# A nanobody against the urease accessory protein UreE

The starting design is a nanobody that lays its CDR3 loop across several strands and loops of urease accessory protein UreE from Rhodobacterales, with support from CDR2. Every structure and binding outcome here comes from computation, not measurement.

Target: MSAPDLTSRAYHDHAHATPAGRVVLDYESRFLRRRVLTLEDGRRLLVDLAQTVSLDHGSVLVTEDGAEIAVEAAPEPLYAVTGDIVRLAWHIGNRHTPCQIDGTRLLIRRDHVMRDMLARLGAEVAEVTAPFVPEGGAYGHGRTHGHDHSHAHGPEPHEH

Starting design: EVQLVESGGGLVQAGGFLRLSCELRGSTIDGYGMAWFRQAPGKEREFVAGMNYSPYYAEFVKGRFTISRDNAKSTVYLQMSSLKPEDTAIYFCARSDGSYWADTADQYDYWGRGTQVTVSS

Predicted structure:
Amino acid sequence: MSAPDLTSRAYHDHAHATPAGRVVLDYESRFLRRRVLTLEDGRRLLVDLAQTVSLDHGSVLVTEDGAEIAVEAAPEPLYAVTGDIVRLAWHIGNRHTPCQIDGTRLLIRRDHVMRDMLARLGAEVAEVTAPFVPEGGAYGHGRTHGHDHSHAHGPEPHEH
Amino acid sequence: EVQLVESGGGLVQAGGFLRLSCELRGSTIDGYGMAWFRQAPGKEREFVAGMNYSPYYAEFVKGRFTISRDNAKSTVYLQMSSLKPEDTAIYFCARSDGSYWADTADQYDYWGRGTQVTVSS
Repeated sequence: MSAPDLTSRAYHDHAHATPAGRVVLDYESRFLRRRVLTLEDGRRLLVDLAQTVSLDHGSVLVTEDGAEIAVEAAPEPLYAVTGDIVRLAWHIGNRHTPCQIDGTRLLIRRDHVMRDMLARLGAEVAEVTAPFVPEGGAYGHGRTHGHDHSHAHGPEPHEH
Repeated sequence: EVQLVESGGGLVQAGGFLRLSCELRGSTIDGYGMAWFRQAPGKEREFVAGMNYSPYYAEFVKGRFTISRDNAKSTVYLQMSSLKPEDTAIYFCARSDGSYWADTADQYDYWGRGTQVTVSS
């Protein structure tokens, strides 16, 4: 039970200064409220936010002394999907599946049910390892676990 | 017209250092996923390193190679240290058509012609 090197109780959706460190997290691990993270340089960061948030790639965690720790997407197993991506993206969205729209490709986390649906729709599906930076919600809110009572309704400038 | 040009390869002894450069002409690297692959004789191209945000490395080069980019110069670098004879290969630079990079060659839209790296024992 050693004390953390740093503590963060706030975040921003983008950096305002050169980051003093960075943490690399996959999509699921970027959904957090209270957790001890290990930075790339080995320092331990206690994250203690007021509520669970989805920290997008490019967000920063703000330490109590005002430094910024960059949050970056870790590579993870994905499907790279090609074909009629406009129509394919609609079907993926209809199933509430996080999706990255990027160039001529869609990226989704691996799920054999989704792969089978996409194949039946004529898509080409390749297995890749890549960072996952899916599209945000309509009002800029990230995906929430359970999704019944996040702060999605507040006009608060801190929902980044 | 869009052209990736690698340079900096050469002959080096085991334990040595090289810095490869890859300049994109006719377009930009800013906002695009970039990667280095390599191909030894008789083998498939294999992923070495990629980035758009954070760098990521194949296990066989982790701790020895560093990928970086200079968007203003439209150039990607591969700093190679602690080189081994098994690192001997043609090294290729690639760019995707989006912000992603991936660990498979079929996900890249633009390729350079490669630069030879030879590591003697």

Numbering runs sequentially along each chain, not by an antibody scheme. The binder's Asp97, Tyr100, Asp106, Gln107 and Asp109 gather around target Arg105. Binder Ser99 hydrogen-bonds to target Asp102, binder Trp101 rests against target Pro75 and Pro131, and binder Asp103 pairs its backbone with that of target Thr129. In CDR2, Ser54 and Tyr56 meet target Glu72 and Pro75, respectively.

Each design adds a mutation to the template, meaning the best design so far.

## CDR3 around target Arg105 and Val128

Before we order A102Y, does it hurt binding? Yes, predicted binding suffers. Binder Ala102 touches only target Val128, whereas tyrosine also lies against target Arg105, Leu107 and Ala130 and hydrogen-bonds to target Asp102 and Arg105. Meanwhile, binder Tyr100 gives up target Arg105 and Leu107 for Pro131 and Val133. The two rings seem to compete for one site, so the added contacts need not be a gain.

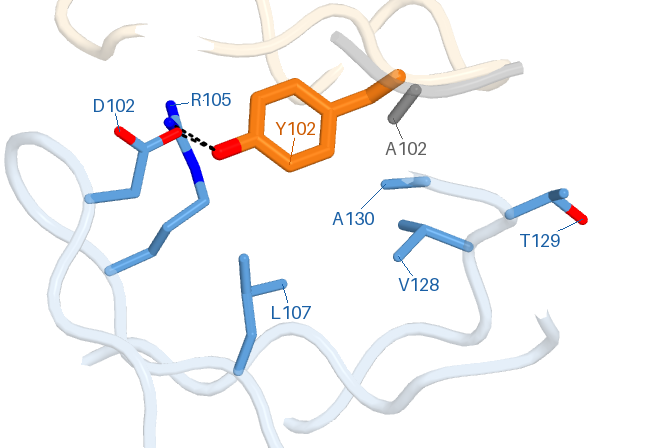
A102Y beside target Asp102, Arg105, Leu107 and Val128, with the old side chain gray, the new one orange and target residues blue. Dashes in these pictures mark polar contacts in a single prediction; some don't hold up in repeat predictions, and the text doesn't count them.

Might Q107L make this a weaker binder? Yes, it is predicted to be weaker. Leucine keeps the contact with target Val128 and adds Ala80, but glutamine's hydrogen bond to target Arg105 goes. Binder Asp97 also lets go of target Thr104. These losses probably outweigh the extra packing and a new hydrogen bond from binder Ser99 to target Gln100.

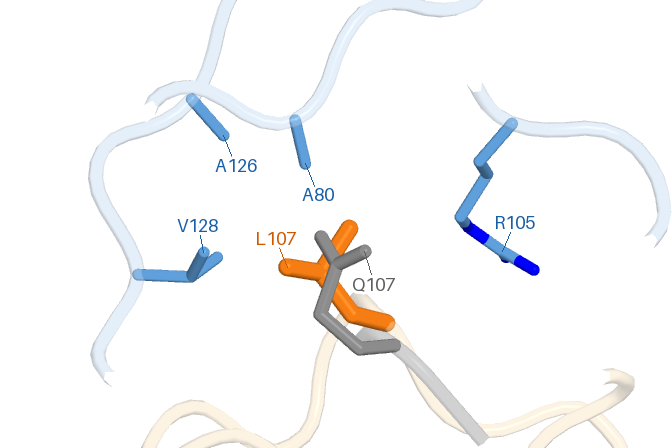
Q107L with target Ala80, Arg105 and Val128.

Does the A102G design bind less well than the template? Yes, far less well, by prediction. The methyl group that meets target Val128 is gone, and no reliable bound arrangement emerges, so there are no new contacts to read. Glycine may leave the loop too flexible to hold its shape.

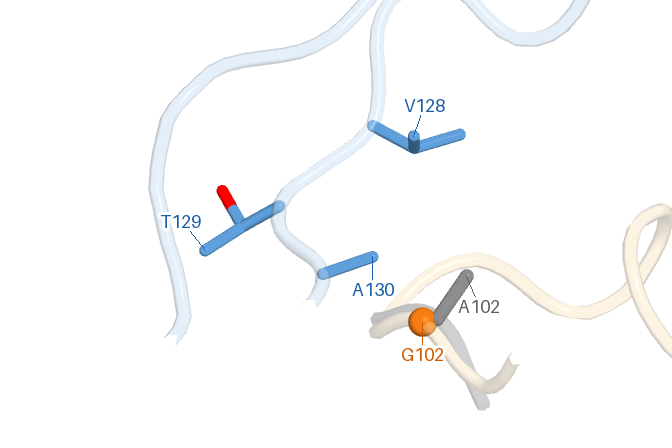
A102G laid onto the template's pose, near target Val128, Thr129 and Ala130.

Is there any benefit from D97K? None, it is a large predicted liability. Binder Asp97 sits against target Gly103 and Thr104, hydrogen-bonds to the latter and forms a salt bridge with target Arg105. The lysine design cannot be placed with confidence, plausibly because it brings a positive charge up to another positive charge.

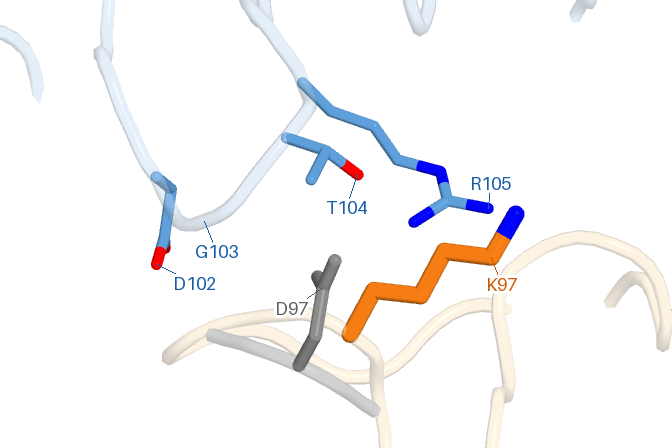
D97K laid onto the template's pose, near target Gly103, Thr104 and Arg105.

Would swapping the template for the T104D design improve matters? Yes, predicted binding improves, and T104D joins the template. Binder Thr104 only grazes target Glu127 and Val128, while aspartate settles against that valine. Closer packing may help, though it hardly explains why a charged side chain is preferred.

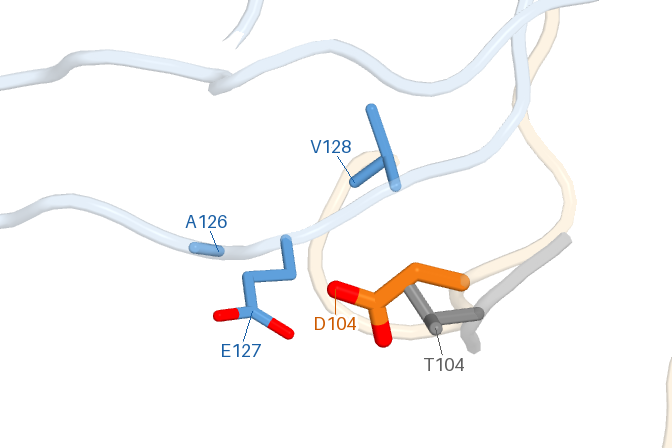
T104D with target Ala126, Glu127 and Val128.

With T104D in place, does A102Y hurt? Yes, predicted binding suffers badly. The tyrosine trades alanine's contact with target Val128 for packing against Arg105, Leu107 and Ala130 and a hydrogen bond to target Asp102. Binder Tyr100 again loses target Arg105 and Leu107, and this time the nanobody shifts position, which suggests that the extra ring is hard to fit here.

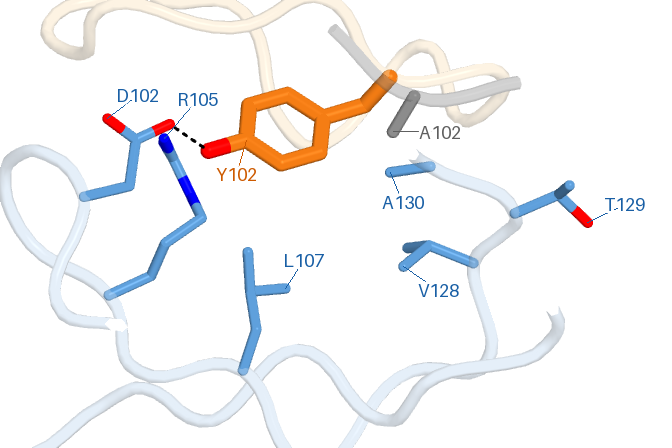
A102Y in the T104D template, with target Asp102, Arg105, Leu107 and Ala130.

Might D97K make this template a weaker binder? Yes, a far weaker one is predicted, again without a trustworthy pose. The acid added at binder position 104 apparently cannot stand in for the one that pairs with target Arg105.

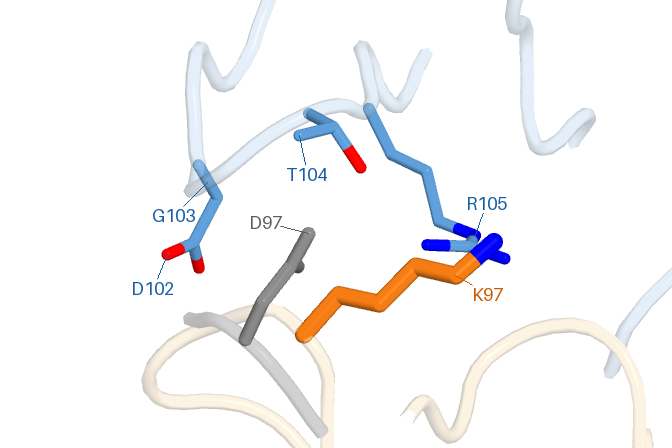
D97K laid onto the T104D template's pose, near target Gly103, Thr104 and Arg105.

## The middle of CDR3, by the target's prolines and Thr129

Does the W101I design bind less well than the template? Yes, it is expected to bind far less well. Binder Trp101 offers a broad aromatic face to target Pro75 and Pro131, and proline rings pack well against such faces. Smaller, branched isoleucine probably cannot supply that surface, although the model gives no dependable complex in which to check.

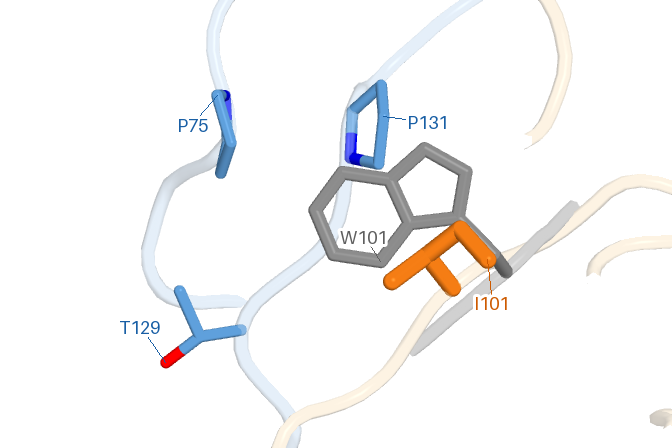
W101I laid onto the template's pose, near target Pro75, Thr129 and Pro131.

Does D103L bring any benefit? Yes, a predicted benefit, and the template now carries T104D/D103L. Leucine gives up aspartate's side-chain hydrogen bonds to target Thr129 but keeps the packing and backbone pairing. Binder Asp104 now hydrogen-bonds to that threonine's backbone, and the backbone of binder Pro55 to target Arg22. Binder Ala102 and Asp106 release target Val128 and Arg105, respectively. Perhaps Asp104 takes over the polar role, while leucine avoids the cost of stripping water from a charge.

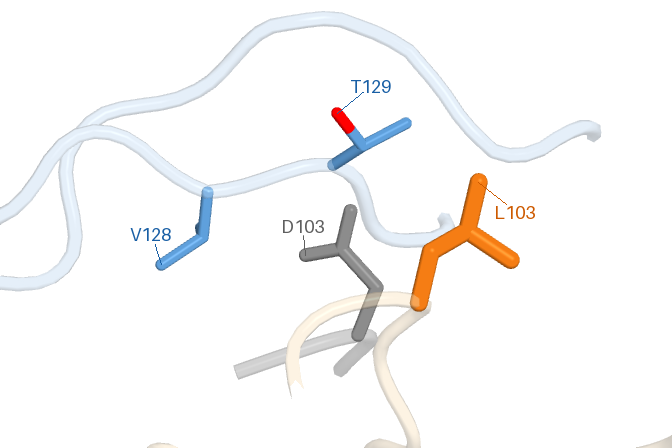
D103L with target Val128 and Thr129.

Would adding A102Y to this template be an improvement? No, it is predicted to be a sideways move, and alanine stays. Binder Ala102 now only brushes target Thr129 and Ala130. Tyrosine hydrogen-bonds to target Asp102 and Arg105 and packs against Arg105, Leu107, Val128 and Ala130, once more displacing binder Tyr100. The cost of that exchange seems to depend on the neighbouring residues, but the contacts do not show why it vanishes here.

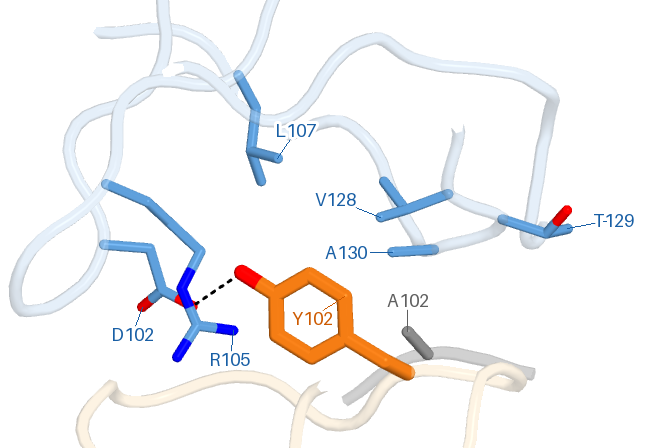
A102Y in the T104D/D103L template, with target Asp102, Arg105, Leu107 and Val128.

## CDR2 and the nearby proline patch

Before we order P55A, does it hurt binding? No, it is essentially neutral in the prediction, and the template keeps proline. Both residues hydrogen-bond to target Arg22 through the backbone, which likely explains why the ring is dispensable.

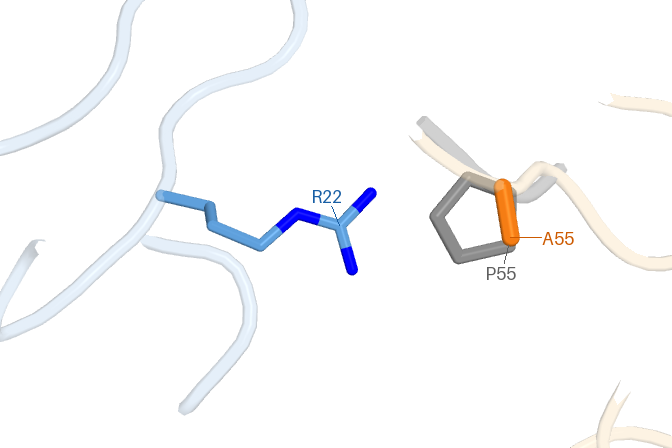
P55A with target Arg22.

Might W101Y weaken the binder? Yes, predicted binding is weaker. Tyrosine still meets target Pro75 and Pro131, and binder Tyr100 and Leu103 gain contacts with target Ala130 and Pro75, respectively. However, binder Asp97 loses its hold on target Thr104 and its salt bridge to Arg105. Together with the isoleucine result, this suggests that an aromatic ring preserves the local packing, while tryptophan's full size seats the rest of the loop.

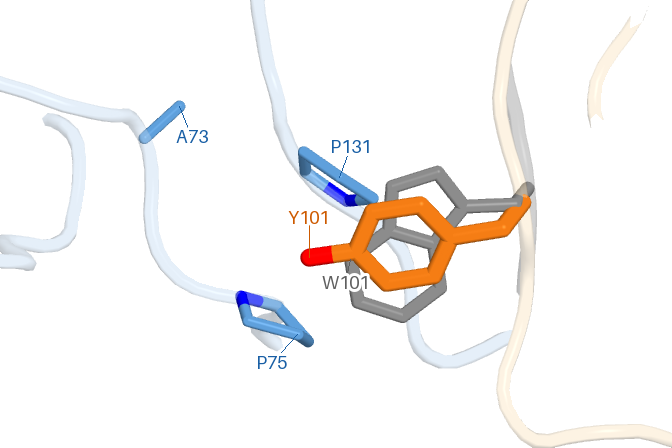
W101Y with target Ala73, Pro75 and Pro131.

## The CDR3 rim and the target's Thr129 strand

Does the D106Q design bind less well than the template? No, it is predicted to bind about as well, and it is not carried forward. Binder Asp106 has no lasting contact in this template, and glutamine only skims target Arg105, so little seems to be at stake.

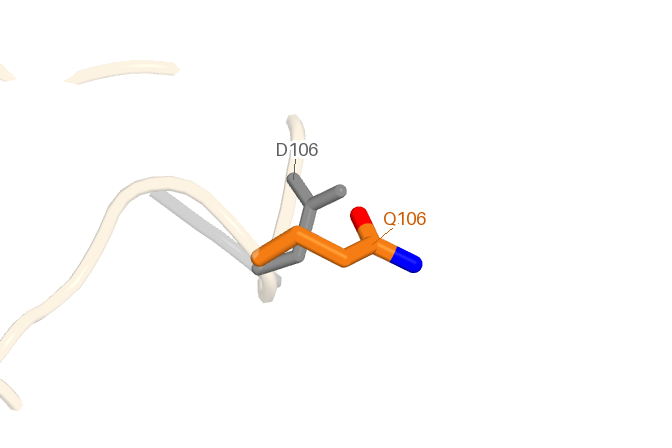
D106Q, with no target residue close enough to draw.

Is anything gained from A105P? Neither benefit nor harm is predicted, and alanine stays. Neither residue keeps in contact with the target, and the loop appears to tolerate proline's stiffer backbone here.

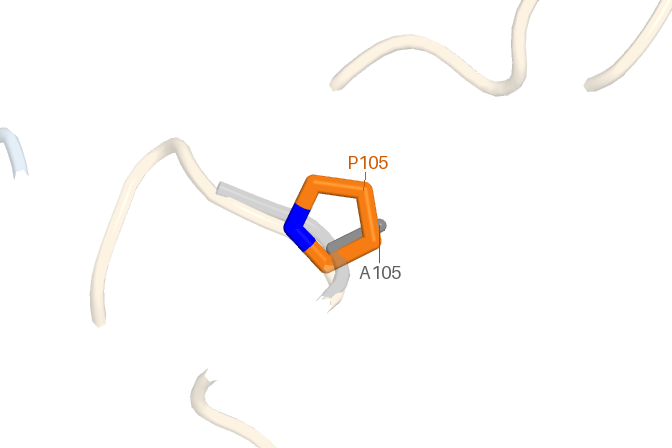
A105P, with no target residue near enough to show.

Would swapping the template for the L103F design improve binding? No, it is a large predicted setback. Phenylalanine retains leucine's packing and backbone bond with target Thr129 and also reaches target Pro75, but the nanobody moves on the target. The bulky, rigid ring may fit only at the expense of the wider interface.

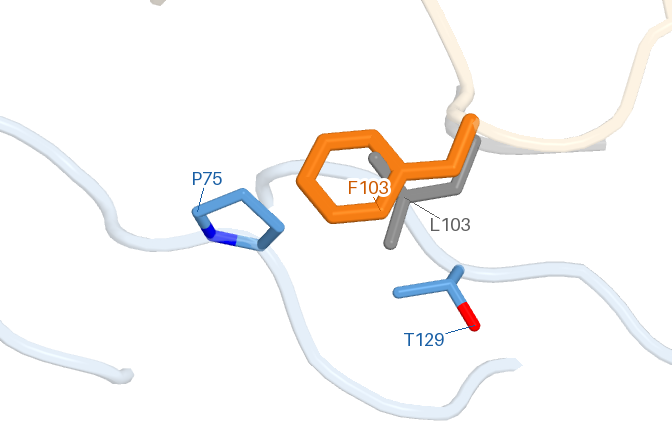
L103F with target Pro75 and Thr129.

## The whole interface

The best design overall is T104D/D103L. It is predicted to bind far better than the starting design, and its interface is modelled with confidence.

Final design: EVQLVESGGGLVQAGGFLRLSCELRGSTIDGYGMAWFRQAPGKEREFVAGMNYSPYYAEFVKGRFTISRDNAKSTVYLQMSSLKPEDTAIYFCARSDGSYWALDADQYDYWGRGTQVTVSS

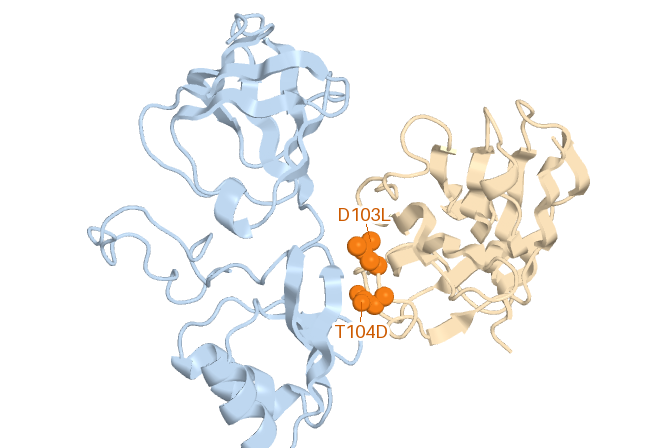
The final complex, with the target pale blue, the binder pale orange and the side chains of T104D/D103L as orange spheres.

So what does this target want from a binder? The predictions favor acidic side chains facing target Arg105, supplied by binder Asp97 and Asp109, and glutamine over leucine at binder position 107. They favor tryptophan at 101 against the target's prolines, a small alanine at 102, and leucine at 103 followed by aspartate at 104 along target Val128 and Thr129. Binder Ser54, Tyr56, Ser99 and Tyr100 also carry contacts, although, like Asp109, they are not tested by mutation. Binder positions 55, 105 and 106 tolerate the substitutions tried.

The predictions argue against lysine at binder position 97, a smaller side chain at 101, glycine at 102 and phenylalanine at 103. Tyrosine at 102 is neutral at best, apparently because it wins its contacts by taking them from binder Tyr100.